Scientist: The target is a glutaredoxin domain-containing protein from Vibrionaceae: MKIEMYSKEQCSQCETAAMWLQNQGFNVATLKLDVEFDRETLFELFPTARSYPQFMLDGEPIGDFSRLKSALAFEQSAAF

The starting binder is an antibody Fv: VH: QVQLVQSGAEVKKPGSSVKVSCKASGGIFRDYYYHWVRQAPGQGLEWMGGIDPILRSTDYNQRFKGRVTITADESTSTAYMELSSLRSEDTAVYYCARSLTPKSSGHYFGYWGQGTLVTVSS VL: DIVMTQTPLSLSVTPGQPASISCRSSQSLLTRNGNTKLHWYLQKPGQSPQLLIYFVSNRASGVPDRFSGSGSGTDFTLKISRVEAEDVGVYYCMQSIQLPRTFGQGTKLEIK

A model of the two together, with the target as the first chain:
Amino acid sequence: MKIEMYSKEQCSQCETAAMWLQNQGFNVATLKLDVEFDRETLFELFPTARSYPQFMLDGEPIGDFSRLKSALAFEQSAAF
Amino acid sequence: QVQLVQSGAEVKKPGSSVKVSCKASGGIFRDYYYHWVRQAPGQGLEWMGGIDPILRSTDYNQRFKGRVTITADESTSTAYMELSSLRSEDTAVYYCARSLTPKSSGHYFGYWGQGTLVTVSS
Amino acid sequence: DIVMTQTPLSLSVTPGQPASISCRSSQSLLTRNGNTKLHWYLQKPGQSPQLLIYFVSNRASGVPDRFSGSGSGTDFTLKISRVEAEDVGVYYCMQSIQLPRTFGQGTKLEIK
């Protein structure tokens, strides 16, 4: 399972999301705006983005943190 | 075509606040990143911060330590910069600037407003 | 903060002669996606700044081809192949690889 977080500097929501994921035992690769991607790339991957952060799960664009949490909850449920 | 029109010059007392407006035309307002840059008399350029209206994100130069608030109003196509707790060293020309294309991030400042002189004196 | 250092700070040039302005950053401006986040602006006397060059070497619309930018990593150069009277003003480099965005001190170009 590979989680990629598209983030920026000065983003408290990004910090909160990363901490939550780490506390749940997930390994998160963090990408920074202007370093690993630009705004154009962000909208190519996440055309409806309206906030930071945005997430990829196993190479698939999931969307914001709420959508990622829903996807992770489903994966855990399906394992049982 | 693209035009950024800023509010007029202001004279302020130390300790007060100023809010400079930047009305944009040419393109869909929320598609662009808007920056604020100031220039003290005889000095160079200093980036203050910017706003991405679509992603609802602001970026600040921490040198200003929360004295700067940048906002945008899509209904009037206007970006704002408010600087509080004014000091005499805040006397400067304040420029707004817009990204060149709708999808570019805030890397470079393609179009600039005419500037707004803010004078802080007793 | 990334410090941007320009040299020279002042430059006086005979019309028709070349000019060269150096900009050095305290850190590399190359990103993992391959773009180098270095830009040049010109502020003519009494005017707002205007974008001249973006991403090291791309001329902004309407900028004459006598202007060229080059460099990599931490060392960048703006060249004017033949200086004209309209080129007078202050030239600034700027980095956009991280926050805050920072400018060089400026290089004032005058006609001799």

Where does it sit?

Colleague: On a patch around the target's Leu42, Phe43 and Ala49 through Tyr52, with charged Lys8, Asp34 and Arg39 also involved. HC and LC mark the binder's heavy and light chains, each numbered sequentially. Every structure and outcome here is a computed prediction, with nothing measured at the bench.

Scientist: HC Leu55 lies against that patch. Is the effect of L55M on affinity positive, negative, or null?

Colleague: Positive, as predicted, so this becomes the current lead. Methionine touches the same residues, while LC Leu99 loses a hydrogen bond to target Glu9 and HC His107 stops packing against target Asp34. The contacts don't explain the gain.

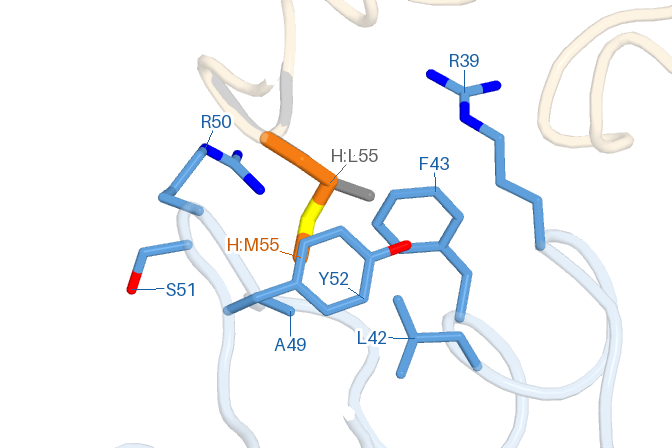
HC L55M, with the old side chain gray, the new one orange, and target residues including Leu42, Phe43 and Tyr52 blue. Here and below, any dashes link polar atoms that lie close in one sampled model; the text follows the consensus of the predictions, so the two can differ.

Scientist: I'm thinking about HC S57T with LC R101Y. The serine touches target Lys8 and Tyr52, and the arginine salt-bridges target Asp34. Worth it?

Colleague: Probably not; binding is predicted to fall. Threonine keeps the serine's contacts, but tyrosine finds no steady partner, and HC Thr58 loses its backbone hydrogen bond to Lys8. The missing salt bridge is a likely cause.

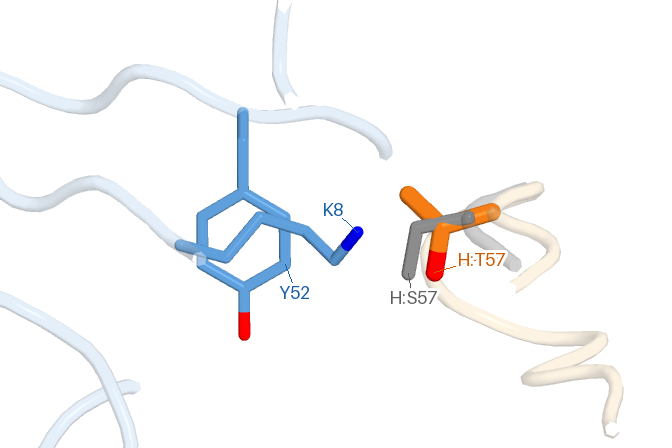
HC S57T beside target Lys8 and Tyr52.

Scientist: HC Ser99 has no steady contact, and HC His107 hydrogen-bonds to target Asp34. What happens to affinity with S99T and H107S?

Colleague: Predicted affinity rises, and both swaps carry forward. Ser107 only grazes Asp34, but LC Lys37 now packs there, while LC Thr31 and Arg32 engage target Val35. The smaller side chain may let that LC loop approach, though neither swap is tested alone.

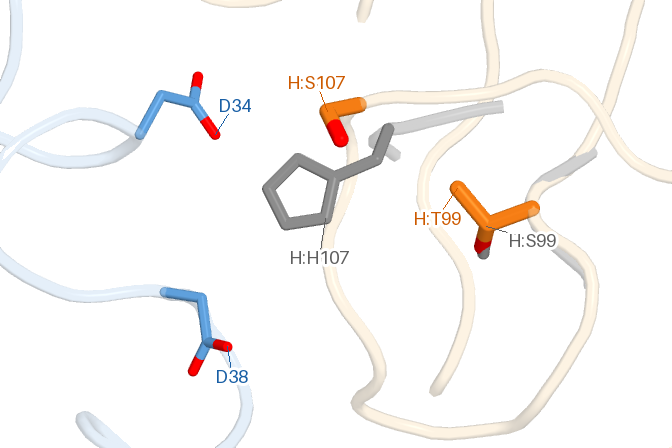
HC H107S and S99T, with target Asp34 and Asp38.

Scientist: Quick sanity check on HC S107R with LC R101N, replacing the serine that grazes target Asp34 and the arginine paired with it: gain, loss, or wash?

Colleague: A predicted loss. HC Arg107 takes over the salt bridge and HC Ser105 adds a hydrogen bond to Asp34, while LC Asn101 has no lasting contact. Apparently it matters where the positive charge comes from.

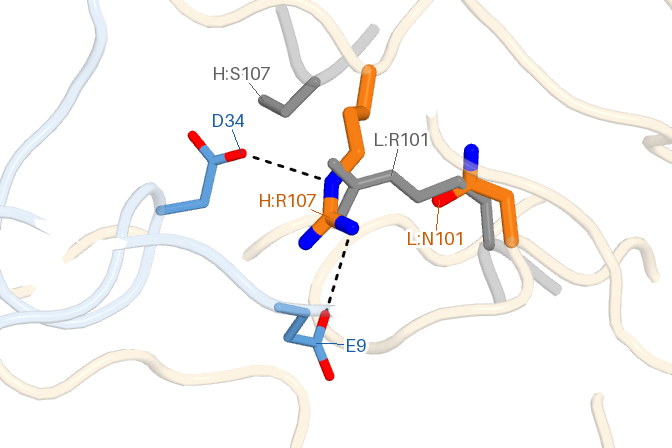
HC S107R and LC R101N, with target Glu9 and Asp34.

Scientist: LC Leu30 makes no steady contact with the target. Is L30V an upgrade?

Colleague: No, more of a sidegrade in the prediction, so the current lead stays. Valine doesn't engage the target either, which probably explains it.

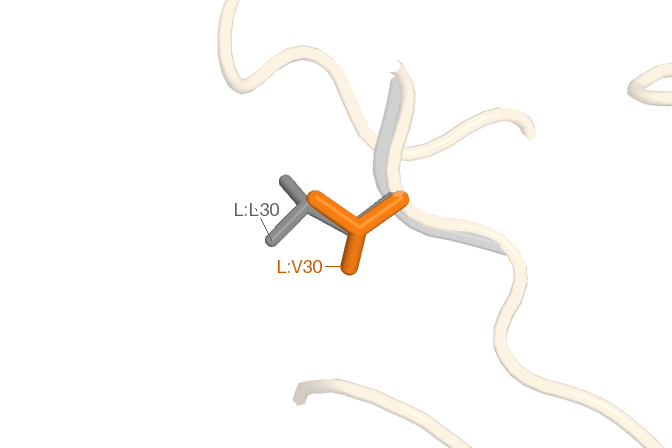
LC L30V, with no target residue near enough to draw.

Scientist: HC Asp59 salt-bridges target Lys8, and LC Asn33 has no regular partner. What happens to binding if we go with D59G and N33P?

Colleague: It's expected to weaken. Proline rests against target Glu36, but glycine merely brushes target Gln10. Losing the charge pair with Lys8 plausibly outweighs the new packing, though both swaps also alter backbone flexibility.

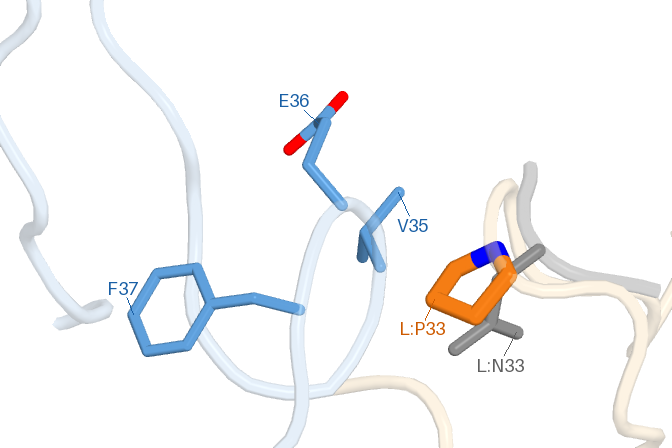
LC N33P near target Val35, Glu36 and Phe37.

Scientist: This step combines HC I54L, L100K and T101D with LC L30V. Of the old residues, only Ile54 holds a contact, with target Phe43. Is the effect positive, negative, or null?

Colleague: Positive for predicted affinity, and all four join the current lead. Leu54 reaches target Arg50 as well as Phe43, while the others still lack steady contacts. Leucine's branching may fit better, but the swaps at HC 100 and 101 could also help by shaping their loop.

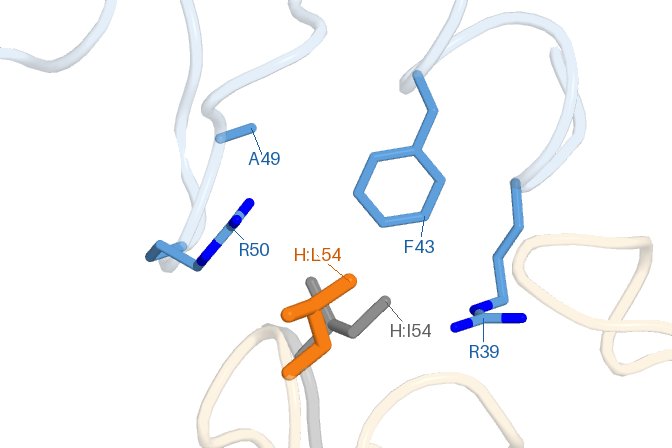
HC I54L beside target Phe43 and Arg50.

Scientist: HC Asp59 pairs with target Lys8. LC Lys37 now salt-bridges target Asp34 and Asp38 and hydrogen-bonds to the Asp34 backbone. Are D59E and K37R worth it?

Colleague: Probably not; computed binding drops. Glutamate keeps Lys8 and arginine keeps Asp34, but the bridge to Asp38 disappears. Lysine may fit between those acids better, although the longer glutamate could share the blame.

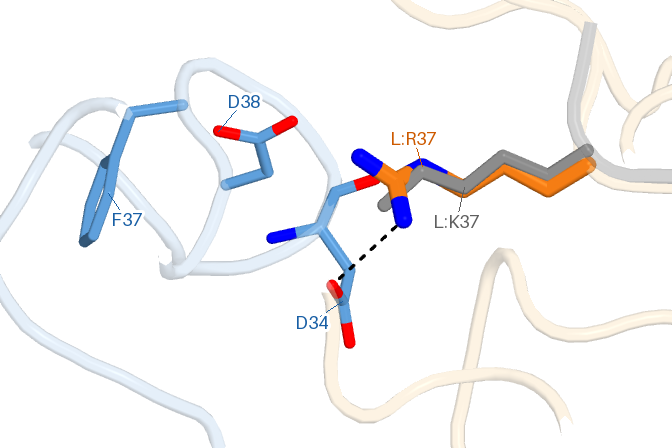
LC K37R beside target Asp34, Phe37 and Asp38.

Scientist: HC Met55 covers the target's Phe43 patch. LC Arg32 bonds backbone to backbone with target Val35 and salt-bridges Glu36. What happens to affinity with M55T and R32D?

Colleague: Predicted affinity falls sharply. No reliable binding arrangement emerges, so there are no new contacts to read. Threonine may be too short for the patch, and aspartate could repel Glu36.

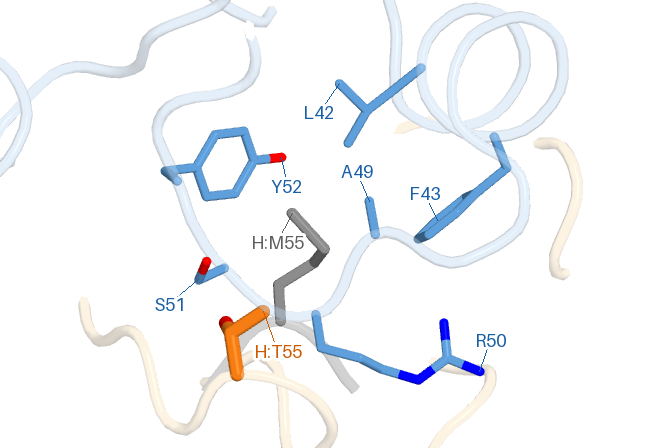
HC M55T laid onto the earlier design's pose, near target Leu42, Phe43 and Tyr52.

Scientist: HC Ser104 makes a backbone hydrogen bond to target Arg39. Quick check on S104H: gain, loss, or wash?

Colleague: A loss, as modelled. Histidine gives up that bond and just skims target Glu40. HC Pro102 picks up a bond to Arg39, but HC Lys103 leaves target Phe43. The larger side chain probably shifts the loop.

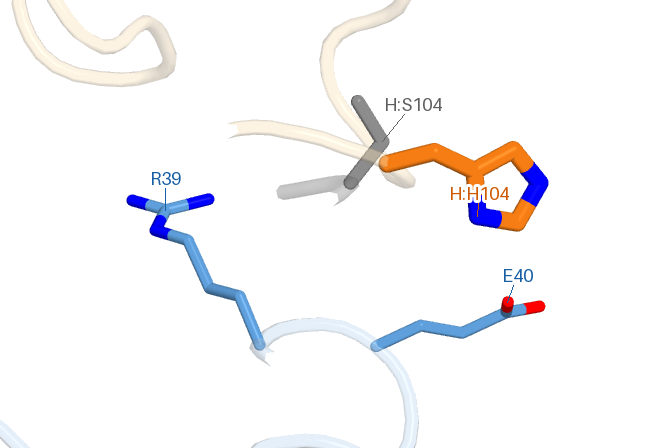
HC S104H beside target Arg39 and Glu40.

Scientist: HC Met55 sits on the Phe43 patch, and LC Val30 has no steady partner. Is reverting both, with M55L and V30L, an upgrade?

Colleague: No, a predicted sidegrade, and the current lead keeps Met55 and Val30. Leu55 covers the same residues, and Leu30 stays uninvolved. Methionine's earlier advantage may depend on the surrounding sequence.

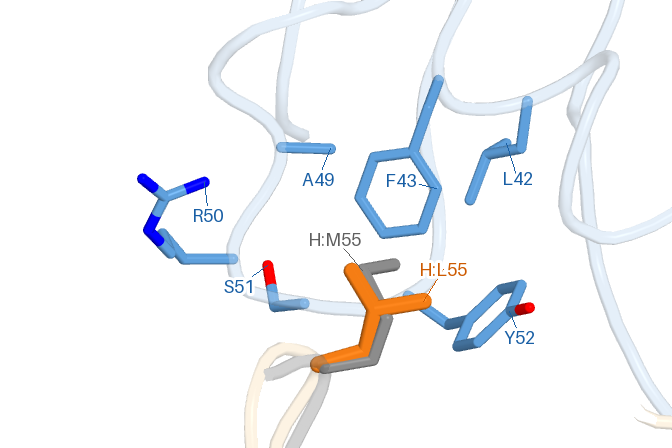
HC M55L against target Leu42, Phe43 and Ala49 through Tyr52.

Scientist: HC Asp52 salt-bridges target Arg39, and LC Ser96 hardly reaches target Asp34. What happens to binding with D52E and S96N?

Colleague: Nothing really; it's predicted to be roughly unchanged, so neither is kept. Glutamate retains the bridge and adds packing and a hydrogen bond to target Tyr52, while asparagine stays marginal. However, HC Asp31 loses its bond to Arg39, and HC Met55 loses target Leu42. The gains and losses may cancel.

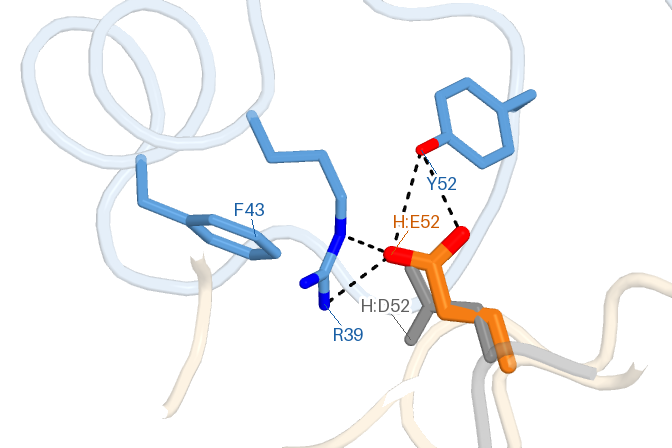
HC D52E with target Arg39, Phe43 and Tyr52.

Scientist: Take HC M55F with LC K37F, replacing the methionine on the patch and the lysine bridging target Asp34 and Asp38. Positive, negative, or null?

Colleague: Strongly negative, by prediction. HC Phe55 misses target Phe43. LC Phe37 touches target Asp34 and Val35 but cannot form salt bridges, and LC Arg32 loses its backbone bond to Val35. Leaving those acids beside a nonpolar ring probably hurts, and the ring at 55 may fit poorly too.

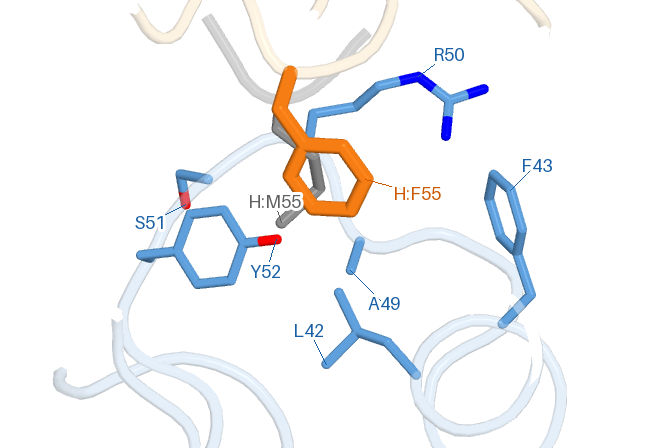
HC M55F with target Leu42, Phe43 and Ala49 through Tyr52.

Scientist: Now consider HC D31I and D59E with LC N33D and S96D. In that order, the old residues make a backbone bond to target Arg39, pair with Lys8, bond to the Glu36 backbone and graze Asp34. Worth it?

Colleague: Probably not; binding is predicted to fall steeply, and the binder's placement becomes uncertain. The new LC acids may repel the target's acidic loop, but the swaps can't be separated.

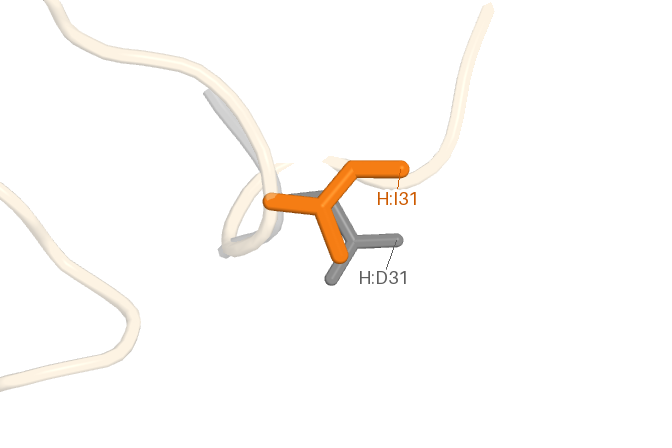
HC D31I laid onto the earlier design's pose, with no target residue near enough to draw.

Scientist: What happens to affinity with HC L54D, R56H and S105E plus LC R101G? On the target, Leu54 contacts Phe43 and Arg50, Arg56 brushes Arg50, Ser105 rests on Asp38, and Arg101 pairs with Asp34.

Colleague: Computed affinity plunges, with no trustworthy structure for the complex. Plausible causes include a charge against Phe43, an acid beside Asp38, and the removal of a partner for Asp34.

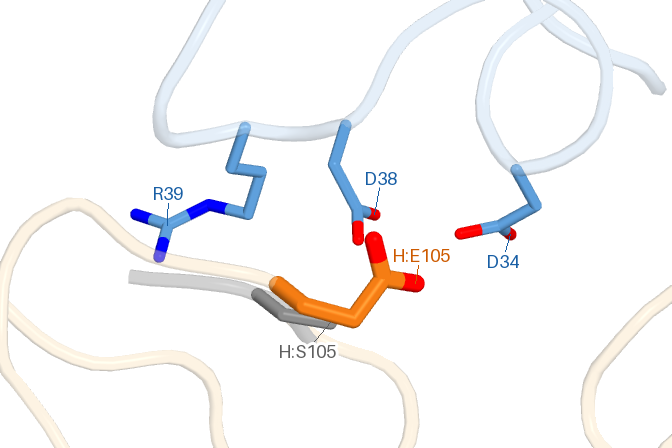
HC S105E laid onto the earlier design's pose, near target Asp34, Asp38 and Arg39.

Scientist: LC Arg101 salt-bridges target Asp34. Is R101F alone an upgrade?

Colleague: No, a large predicted downgrade. Phenylalanine makes no steady contact. LC Thr31 also loses target Val35, LC Lys37 loses its bond to the Asp34 backbone, and HC Lys103 leaves target Phe43. This lone swap suggests that the arginine steadies the wider interface.

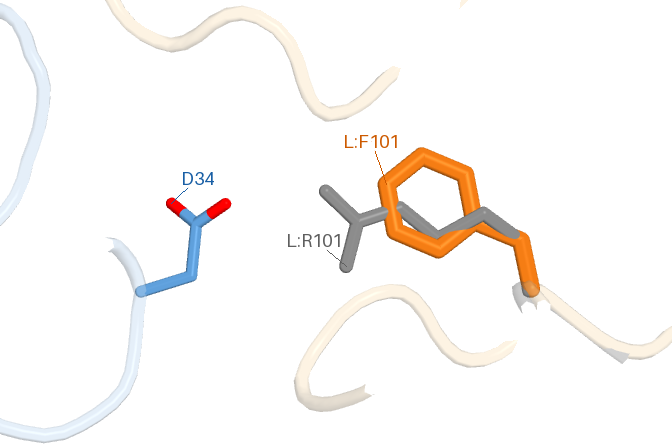
LC R101F beside target Asp34.

Scientist: Which design comes out best overall?

Colleague: The one carrying HC I54L, L55M, S99T, L100K, T101D and H107S with LC L30V. It is predicted to bind far better than the start, with a confidently modelled interface: VH: QVQLVQSGAEVKKPGSSVKVSCKASGGIFRDYYYHWVRQAPGQGLEWMGGIDPLMRSTDYNQRFKGRVTITADESTSTAYMELSSLRSEDTAVYYCARTKDPKSSGSYFGYWGQGTLVTVSS VL: DIVMTQTPLSLSVTPGQPASISCRSSQSLVTRNGNTKLHWYLQKPGQSPQLLIYFVSNRASGVPDRFSGSGSGTDFTLKISRVEAEDVGVYYCMQSIQLPRTFGQGTKLEIK

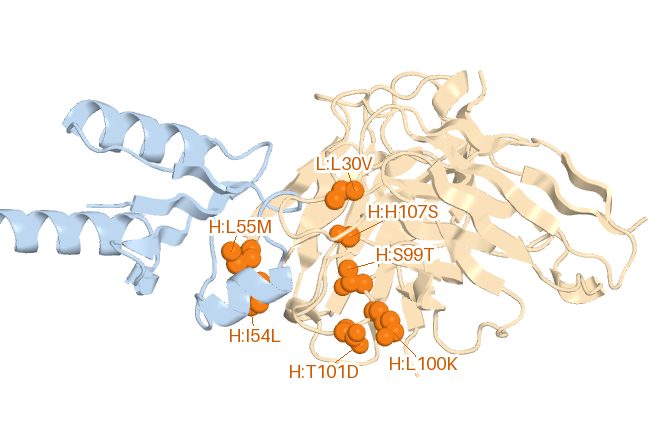
The final complex, with the target pale blue, the binder pale orange, and side chains that differ from the start as orange spheres.

Scientist: So what does this target want from a binder?

Colleague: The predictions favor well-placed positive charges facing its acidic loop: LC Arg101 on Asp34, LC Lys37 on Asp34 and Asp38, and LC Arg32 on Glu36. Its basic residues take acids, with HC Asp59 on Lys8 and aspartate or glutamate at HC 52 on Arg39. The Phe43 patch suits nonpolar, nonaromatic side chains, with leucine at HC 54 and methionine or leucine at HC 55. Small serines are favored at HC 104 and, less certainly, HC 107.

The clearest thing to avoid is replacing LC Arg101, since every variant without it is predicted to bind worse. The predictions also lean against replacing LC Lys37 or HC Asp59, putting threonine or phenylalanine at HC 55, and adding acids opposite the acidic loop, though those warnings rest on combined swaps.